Changes to a minibinder against a DUF1080 domain-containing protein

The target is a DUF1080 domain-containing protein from a Chloroflexota bacterium.

Target sequence: MLLKKAGHLMMACLFVCMVTACAPEEPPPEDVIIPRPTVIVVTAEGPYYTTFDTPGSWLVGDNTRSEGRIVDGRYVMSIREARTLAWTHQTRSFGPGVYEVEAEFLGGSEASAFGILFLASSDLSSFYYCLITADGRYDVGRCDDECTQQESLIGGLTLARIILTGYQTNQLRVEYTGDQITFLVNGAPVGQVNGIPQGSGLVGLIGESSAFGGLDVAFDNFSITEQ

Starting binder sequence: MIIKKVSVIINYDGERNRALLELEVDSDEEPTDEEILEVVRENAARILRELGLQPTKGSITVELESGEEVEVEVDPSEAQ

The predicted pose of the binder on its target:
Amino acid sequence: MLLKKAGHLMMACLFVCMVTACAPEEPPPEDVIIPRPTVIVVTAEGPYYTTFDTPGSWLVGDNTRSEGRIVDGRYVMSIREARTLAWTHQTRSFGPGVYEVEAEFLGGSEASAFGILFLASSDLSSFYYCLITADGRYDVGRCDDECTQQESLIGGLTLARIILTGYQTNQLRVEYTGDQITFLVNGAPVGQVNGIPQGSGLVGLIGESSAFGGLDVAFDNFSITEQ
Amino acid sequence: MIIKKVSVIINYDGERNRALLELEVDSDEEPTDEEILEVVRENAARILRELGLQPTKGSITVELESGEEVEVEVDPSEAQ
């Protein structure tokens, strides 16, 4: 400590006087406060991720045809009626990238389909989807005009042996380049579609009950990584 | 006018999002972690709304580039 050397009064007194002439510390301007940083813009970026520990922005609740719930850190979608669509989605749009989720079939018709919706319009009048069934099929398709126009882009539900059938968990992955969709199940590509309009849209979860009954499916570990 | 861009990870209500903050600053020095946390505290509801989230009571967990996680309270009445 140099403060305790103040006990050398004769030299310290002279030293203090001479030091102030060379480089005195200016007293800080007591009236000047340096402003804190100010936020001009906030921009949402990818990635997005949830383990479904809470509902967050995901739709929960019951209507006459379907229900969404958080159960044990999973989003459980239940569709009670046949030939019924149900969905939930994030509230902001995402561009080209990778959309992933784990899906476990819990019950209903094994012909019922479930998976990922994406490139959805803000009113959900149009969107693309990648779906699997518990009987081992997949589809890549599009809905337009509030799903009064629905088109499979691969010619309909198609068998893929990589799909784990029955009460199993499958890993679903959509890779969208801004032109091309690749659907992967359990790490293996099952379908690829070109000529997809470049853009962004809402991304989320979808179920479609078959003509033979309803659907119960649990989703977990949903993620979006934008390019 | 000097603009610095800072990317932060926002964990809120079970959802993990990244937000890019464009900050007006007085110097060319990078904002400190304390300055970033104070900015998030003062703008928490606005940041959540830009992420498409509904600000309610509770807290944000901010993940800093160091990997440190710090809780910041949310005031949903905040007009920012």
């Amino acid at each position: 400590m140099l403060l305790k050397k103040a006990g050398h009064l004769m030299m310290a007194c002279l030293f203090v006087c001479m030091v102030t002439a060379c480089a005195p510390e200016e007293p800080p301007p007591e009236d000047v406060i340096i402003p804190r940083p100010t936020v001009i813009v906030v921009t949402a970026e990818g990635p997005y991720y949830t383990t479904f520990d809470t509902p967050g922005s995901w739709l929960v609740g019951d209507n006459t045809r379907s229900e969404g719930r958080i159960v044990d850190g999973r989003y459980v979608m239940s569709i009670r009626e046949a030939r019924t669509l149900a969905w939930t989605h994030q509230t902001r749009s995402f561009g080209p990238g990778v959309y992933e989720v784990e899906a476990e079939f819990l019950g209903g018709s094994e012909a019922s389909a479930f998976g990922i919706l994406f490139l959805a319009s803000s009113d959900l009048s149009s969107f693309y989807y990648c779906l699997i069934t518990a009987d081992g099929r997949y589809d890549v398709g599009r809905c337009d005009d509030e799903c009064t126009q629905q088109e499979s882009l691969i010619g309909g539900l198609t068998l893929a042996r990589i799909i784990l059938t029955g009460y199993q968990t499958n890993q679903l992955r959509v890779e969208y380049t801004g032109d091309q969709i690749t659907f992967l199940v359990n790490g293996a590509p099952v379908g690829q579609v070109n000529g997809i309009p470049q853009g962004s849209g809402l991304v989320g979860l979808i179920g479609e009950s078959s003509a033979f009954g309803g659907l119960d499916v649990a989703f977990d570990n949903f993620s979006i990584t934008e390019q | 006018m000097i603009i610095k861009k800072v990317s932060v990870i926002i964990n809120y209500d079970g959802e993990r999002n990244r937000a890019l903050l464009e900050l007006e600053v007085d110097s060319d020095e990078e904002p400190t972690d304390e300055e970033i946390l104070e900015v998030v505290r003062e703008n928490a509801a606005r940041i959540l709304r830009e992420l498409g989230l509904q600000p309610t009571k509770g807290s944000i967990t901010v993940e800093l580039e160091s990997g440190e996680e710090v809780e910041v309270e949310v005031d949903p009445s905040e007009a920012q």

All structures and binding effects described here are computed, and none is measured.

The first mutant changes the binder's leucine 20 to tyrosine and asparagine 43 to isoleucine. Leu20, in the second strand, pairs its backbone with target Thr43 and touches Glu45; Asn43, in the helix, touches target Val39. The mutant is classed as strongly affinity-reducing in prediction. No reliable complex emerges, and either the bulkier ring or the loss of a polar helix residue could be responsible.

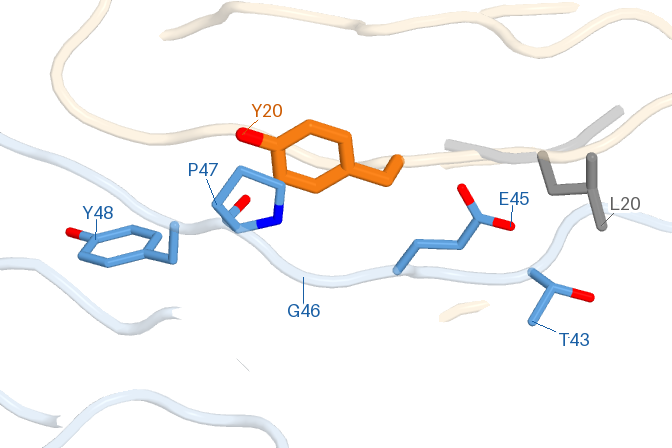
Leucine 20 to tyrosine overlaid on the earlier pose near target Thr43 and Glu45, with the old side chain gray, the new one orange and target residues blue. Only one of the repeated predictions is pictured each time, with dashes for its possible hydrogen bonds; only those that persist from model to model count as bonds in the text.

The next mutant changes valine 25 to threonine, at a binder loop position resting against target Pro37. It amounts to a large predicted downgrade to binding. Threonine still meets Pro37, but the binder's Glu24, Asp26 and Glu35 lose contact with target Ile40, Pro35 and Pro37, respectively. A hydroxyl in place of a methyl may unsettle this nonpolar patch.

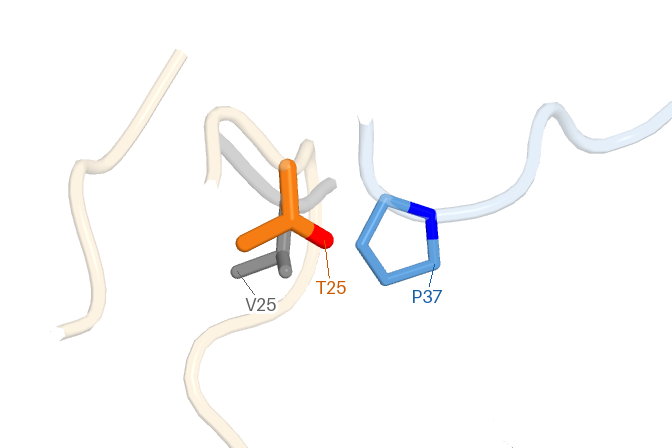
Valine 25 to threonine beside target Pro37.

Changing glutamate 42 to alanine alters a binder helix residue that forms a salt bridge with target Arg36. The change is predicted to disfavor binding strongly. Alanine touches Arg36 but cannot pair with its charge, and the binder's Asp26 leaves target Pro35. The salt bridge probably anchors this end of the interface.

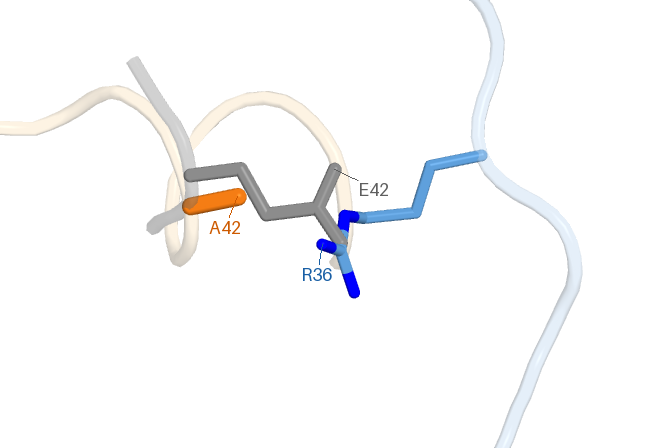
Glutamate 42 to alanine beside target Arg36.

Threonine 56 to serine affects a binder loop residue with no persistent target contact. The computed result is a large loss of binding relative to the best design so far. The binder cannot be placed with confidence, which the contacts do not explain.

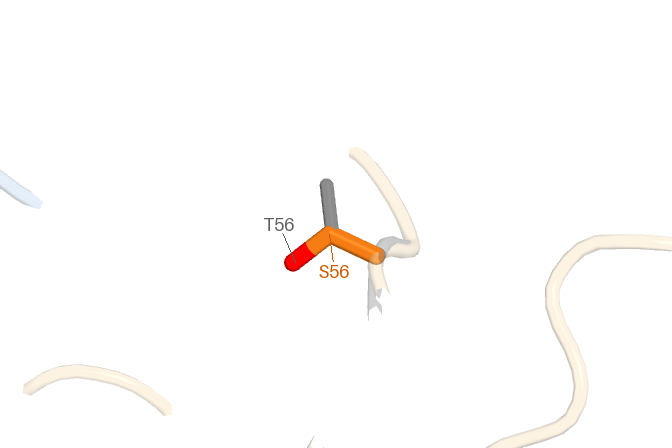
Threonine 56 to serine overlaid on the earlier pose, with no target residue close enough to draw.

Glycine 14 to phenylalanine is paired with arginine 16 to glutamine. The backbone of the binder's loop residue Gly14 hydrogen-bonds to target Thr50 and Thr54, while Arg16 pairs with and lies against target Tyr49. The predicted grip is far looser than before. The bound arrangement is uncertain; a large ring may not fit the glycine's loop, although the changes cannot be separated.

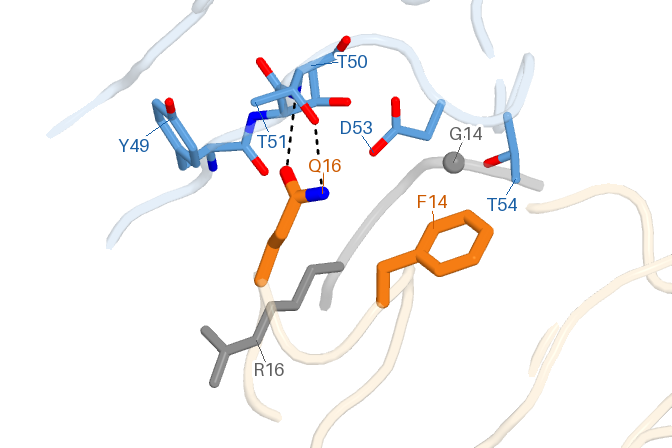
Glycine 14 to phenylalanine and arginine 16 to glutamine near target Tyr49, Thr50 and Thr54.

Another mutant combines aspartate 13 to proline with glutamate 35 to alanine. The binder's Asp13 hydrogen-bonds to target Thr54 and touches Gly56, and its helix residue Glu35 touches target Pro37. The predicted classification is strongly affinity-reducing. No dependable pose results. Proline lacks both a backbone amide hydrogen and a polar side chain, and alanine has little reach, so both ends of the interface may suffer.

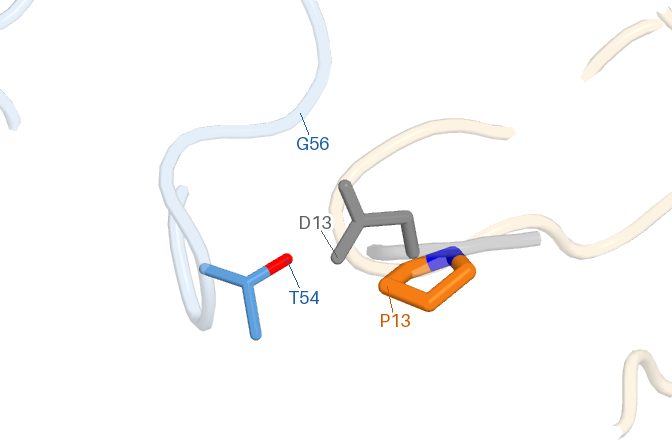
Aspartate 13 to proline overlaid on the earlier pose near target Thr54 and Gly56.

Arginine 16 to proline comes with asparagine 17 to valine. In the binder's second strand, Arg16 pairs with target Tyr49, and Asn17 touches target Tyr48 and hydrogen-bonds to Arg92. Together they are a major downgrade to modelled binding. The complex is poorly defined, plausibly because proline interrupts strand pairing and valine offers no side-chain hydrogen bond.

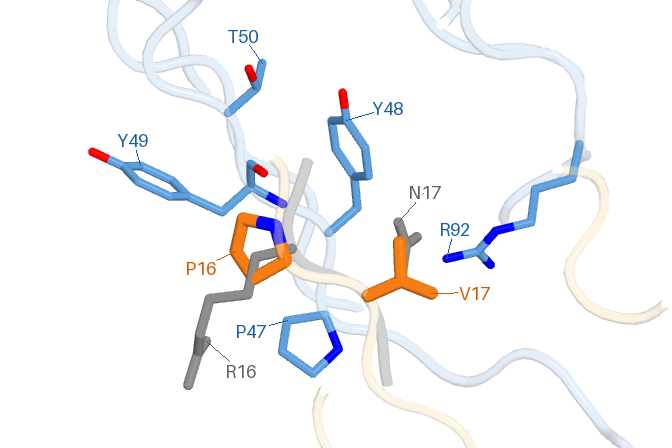
Arginine 16 to proline and asparagine 17 to valine overlaid on the earlier pose near target Tyr48, Tyr49 and Arg92.

Leucine 23 to isoleucine alters a binder strand residue lying against target Pro37 and Val39. Applied to the best design so far, it heavily disfavors predicted binding. No trustworthy placement is found. Since both residues are hydrophobic and equal in size, the position of the branch probably matters.

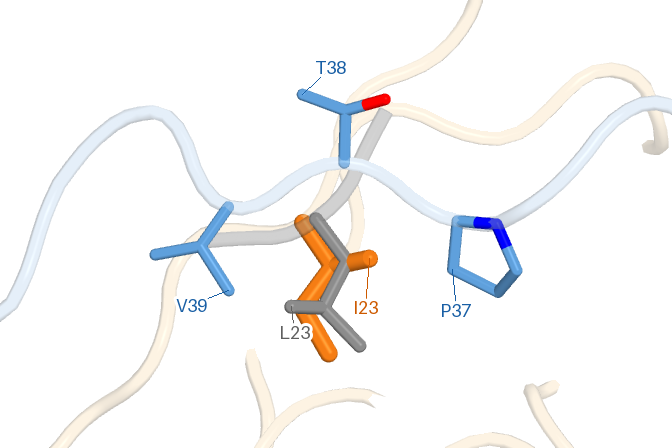
Leucine 23 to isoleucine near target Pro37, Thr38 and Val39.

The next mutant changes glutamate 24 to arginine and isoleucine 47 to valine. The binder's Glu24 pairs with target Thr38 and touches Ile40, while Ile47 in the helix touches target Val42. Computed binding is about level with the best design so far, and neither change is kept. Both new residues retain these contacts, although the binder's Glu38 no longer rests against target Arg36. Backbone pairing and nonpolar contact at position 24 seem to tolerate either charge.

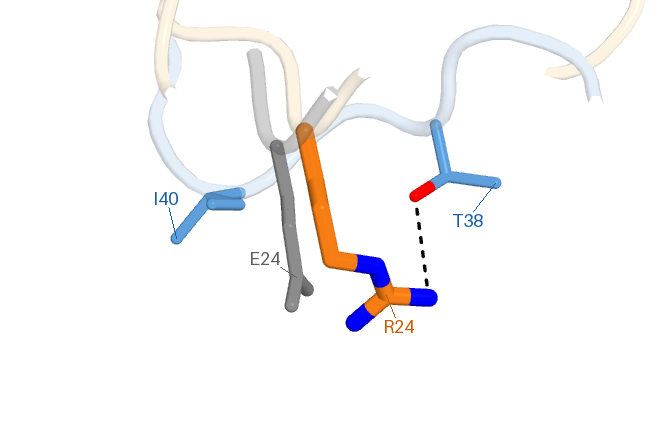
Glutamate 24 to arginine beside target Thr38 and Ile40.

Arginine 16 to leucine is combined with glutamate 35 to tyrosine, at the binder positions meeting target Tyr49 and Pro37, respectively. The modelled grip is looser than before. Both contacts survive, but the binder's Leu23 and Val25 leave Pro37, and its Glu38 stops resting against target Arg36. The tyrosine may crowd its neighbors, though its effect is not isolated.

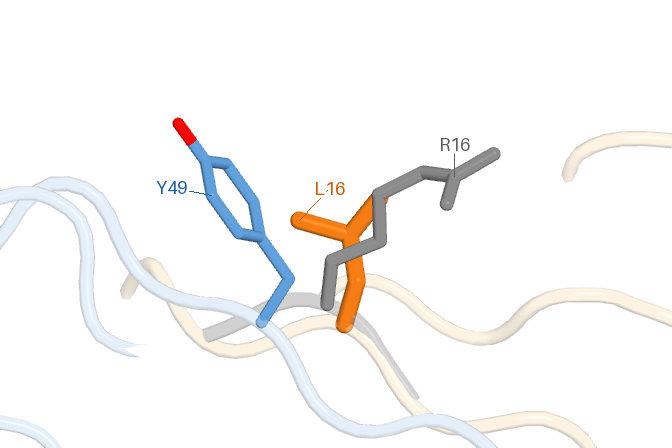
Arginine 16 to leucine beside target Tyr49.

Arginine 18 to leucine accompanies leucine 21 to isoleucine. The binder's Arg18 pairs with target Glu45 and touches both it and Pro47; Leu21 touches target Val42. The prediction classes this mutant as sharply affinity-reducing. Its position on the target is unresolved. Leucine may suit the acidic Glu45 poorly, or the new branching at position 21 may disturb packing.

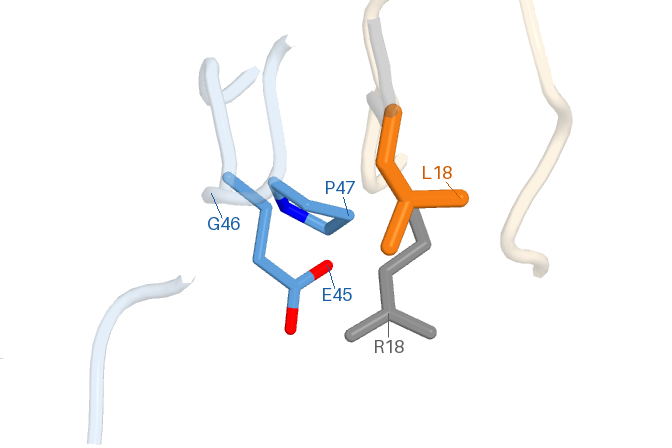
Arginine 18 to leucine near target Glu45, Gly46 and Pro47.

Glutamate 22 to glutamine is made together with arginine 46 to asparagine. The binder's Glu22 pairs with target Ile40 and Val41, and Arg46 reaches from the helix to the backbone of target Val39 and Ile40. The pair is a steep downgrade to expected binding. No convincing complex forms; asparagine may be too short for those hydrogen bonds, but the glutamine could also contribute.

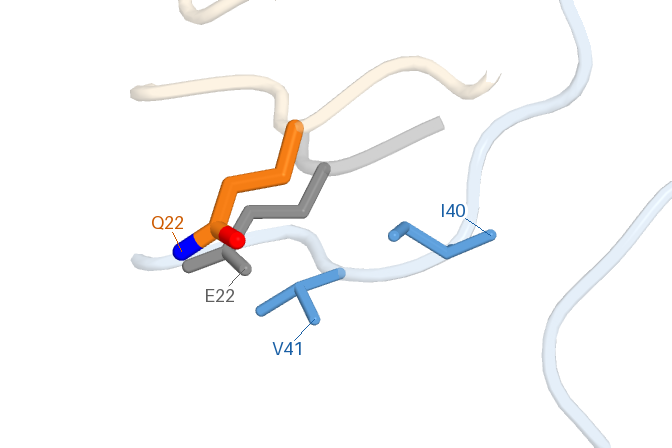
Glutamate 22 to glutamine near target Ile40 and Val41.

Glycine 52 to leucine alters the binder loop just after the helix, where the backbone hydrogen-bonds to target Thr91. The change strongly disfavors binding in the prediction. The pose becomes unreliable, perhaps because this turn needs backbone angles that glycine adopts most easily.

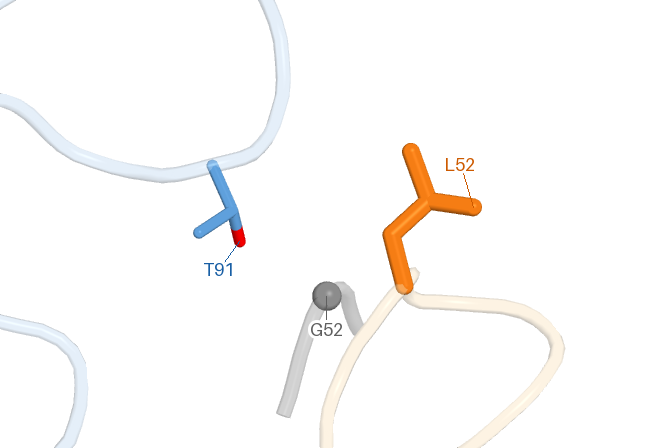
Glycine 52 to leucine overlaid on the earlier pose near target Thr91.

Glutamate 15 to lysine is paired with glutamate 35 to methionine. The binder's Glu15 hydrogen-bonds to target Tyr48, Ser57, Trp58 and Gln90, while Glu35 touches target Pro37. Predicted binding falls far below that of the best design so far. No clear binding mode remains. Lysine cannot accept hydrogen bonds as a carboxylate does, which is a likely cause, though the methionine is not tested alone.

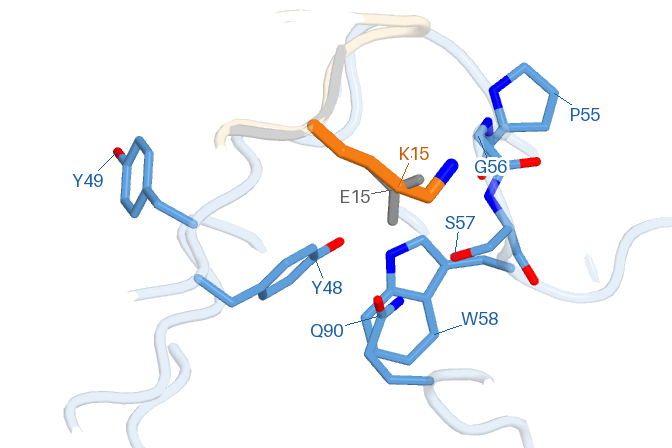
Glutamate 15 to lysine overlaid on the earlier pose near target Tyr48, Ser57, Trp58 and Gln90.

The next mutant changes arginine 18 to asparagine and arginine 41 to lysine. The binder's Arg18 lies along target Glu45 and Pro47, whereas Arg41 in the helix has no lasting target contact. The predicted grip is tighter than before, and this becomes the best design so far. Asn18 pairs its backbone with Pro47 as well as Glu45 and touches target Gly46, while Lys41 makes no lasting contact. A short polar side chain may let the strands settle together, although neither change is isolated.

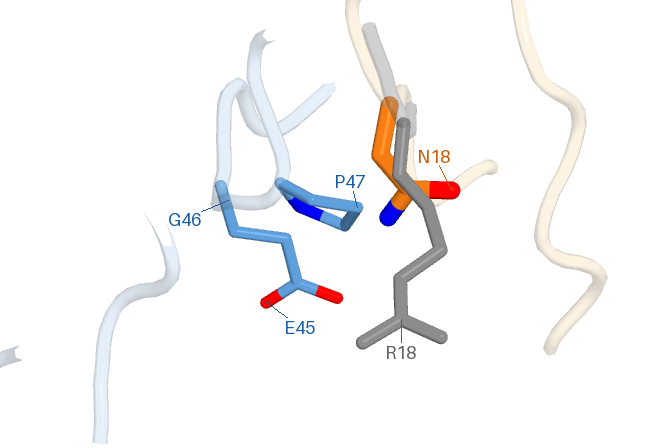
Arginine 18 to asparagine near target Glu45, Gly46 and Pro47.

On this new background, leucine 23 to isoleucine is combined with glutamate 38 to arginine. The binder's Leu23 meets target Pro37 and Val39, and its helix residue Glu38 only grazes target Arg36. The computed classification is affinity-reducing. Ile23 trades Val39 for target Thr38, and Arg38 hydrogen-bonds to the Pro37 backbone but sits close to the like-charged Arg36. Repulsion and altered packing may outweigh the hydrogen bonds gained, which include those from binder Glu15 to target Trp58 and binder Asn18 to the target Glu45 backbone.

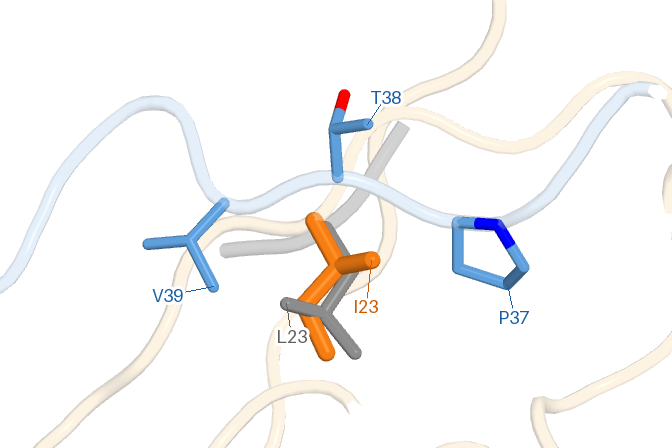
Leucine 23 to isoleucine beside target Pro37, Thr38 and Val39.

Leucine 20 to lysine comes with leucine 51 to tryptophan. The binder's Leu20 pairs with target Thr43 and touches Glu45; Leu51, ending the helix, touches target Ala44 and hydrogen-bonds through its backbone to Arg92. This is a large predicted downgrade to binding. The complex cannot be modelled reliably. Tryptophan may be too bulky, or position 20 may prefer leucine, as the earlier tyrosine mutant also suggests.

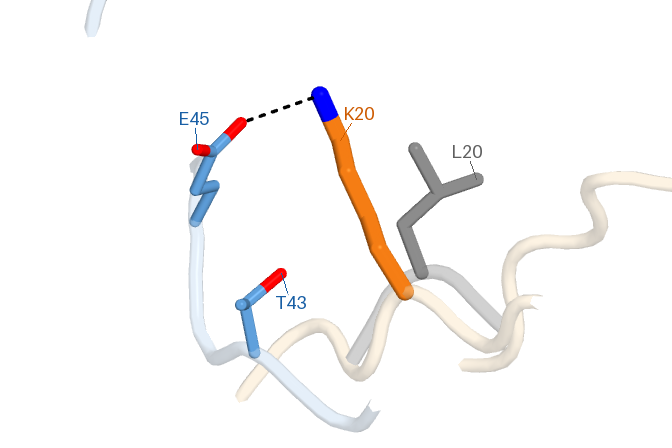
Leucine 20 to lysine near target Thr43 and Glu45.

Isoleucine 9 to threonine alters a residue in the binder's first strand that has no persistent target contact. The change is predicted to favor binding and is kept. Thr9 makes no steady contact either, but the binder's Ser7 and Glu15 regain hydrogen bonds to target Glu45 and Trp58, respectively, and Asn18 gains one to Glu45. The effect is presumably indirect, perhaps a small adjustment of the binder's sheet.

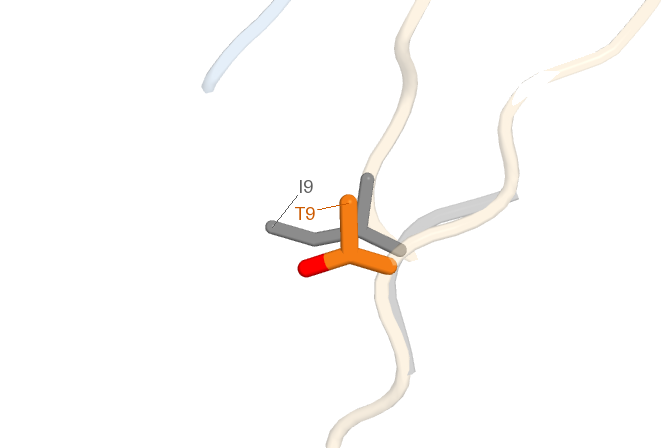
Isoleucine 9 to threonine, with no target residue close enough to draw.

The best design overall carries isoleucine 9 to threonine, arginine 18 to asparagine and arginine 41 to lysine. Its interface is modelled with confidence, and its predicted binding is far better than that of the starting design.

Final binder sequence: MIIKKVSVTINYDGERNNALLELEVDSDEEPTDEEILEVVKENAARILRELGLQPTKGSITVELESGEEVEVEVDPSEAQ

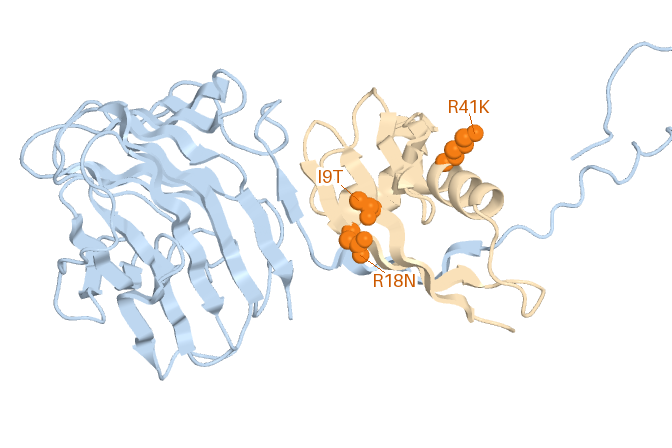
The whole final complex, with the target pale blue, the binder pale orange and side chains that differ from the start shown as orange spheres.

The predictions favor a binder whose strand, from Arg16 to Glu24, pairs with the target backbone between Thr38 and Tyr49. Along it, they favor nonpolar binder residues: Leu23 and Val25 against target Pro37, and Leu21, Ile47 and Leu51 against target Val42 and Ala44. Acidic side chains suit binder position 42, opposite target Arg36, and position 15, among target Tyr48, Ser57, Trp58 and Gln90. Small polar residues at binder positions 7 and 18 suit target Glu45, with threonine preferred to isoleucine at position 9. The favored design also keeps Gly14, Gly52, Thr56 and the long Arg46.

The predictions disfavor removing the salt bridge at binder position 42, isoleucine at 23, threonine at 25 and leucine at 52. Less certainly, because these changes come in pairs, they argue against proline at binder positions 13 and 16, positive charge at 15 and 38, and bulky rings at 14, 20, 35 and 51.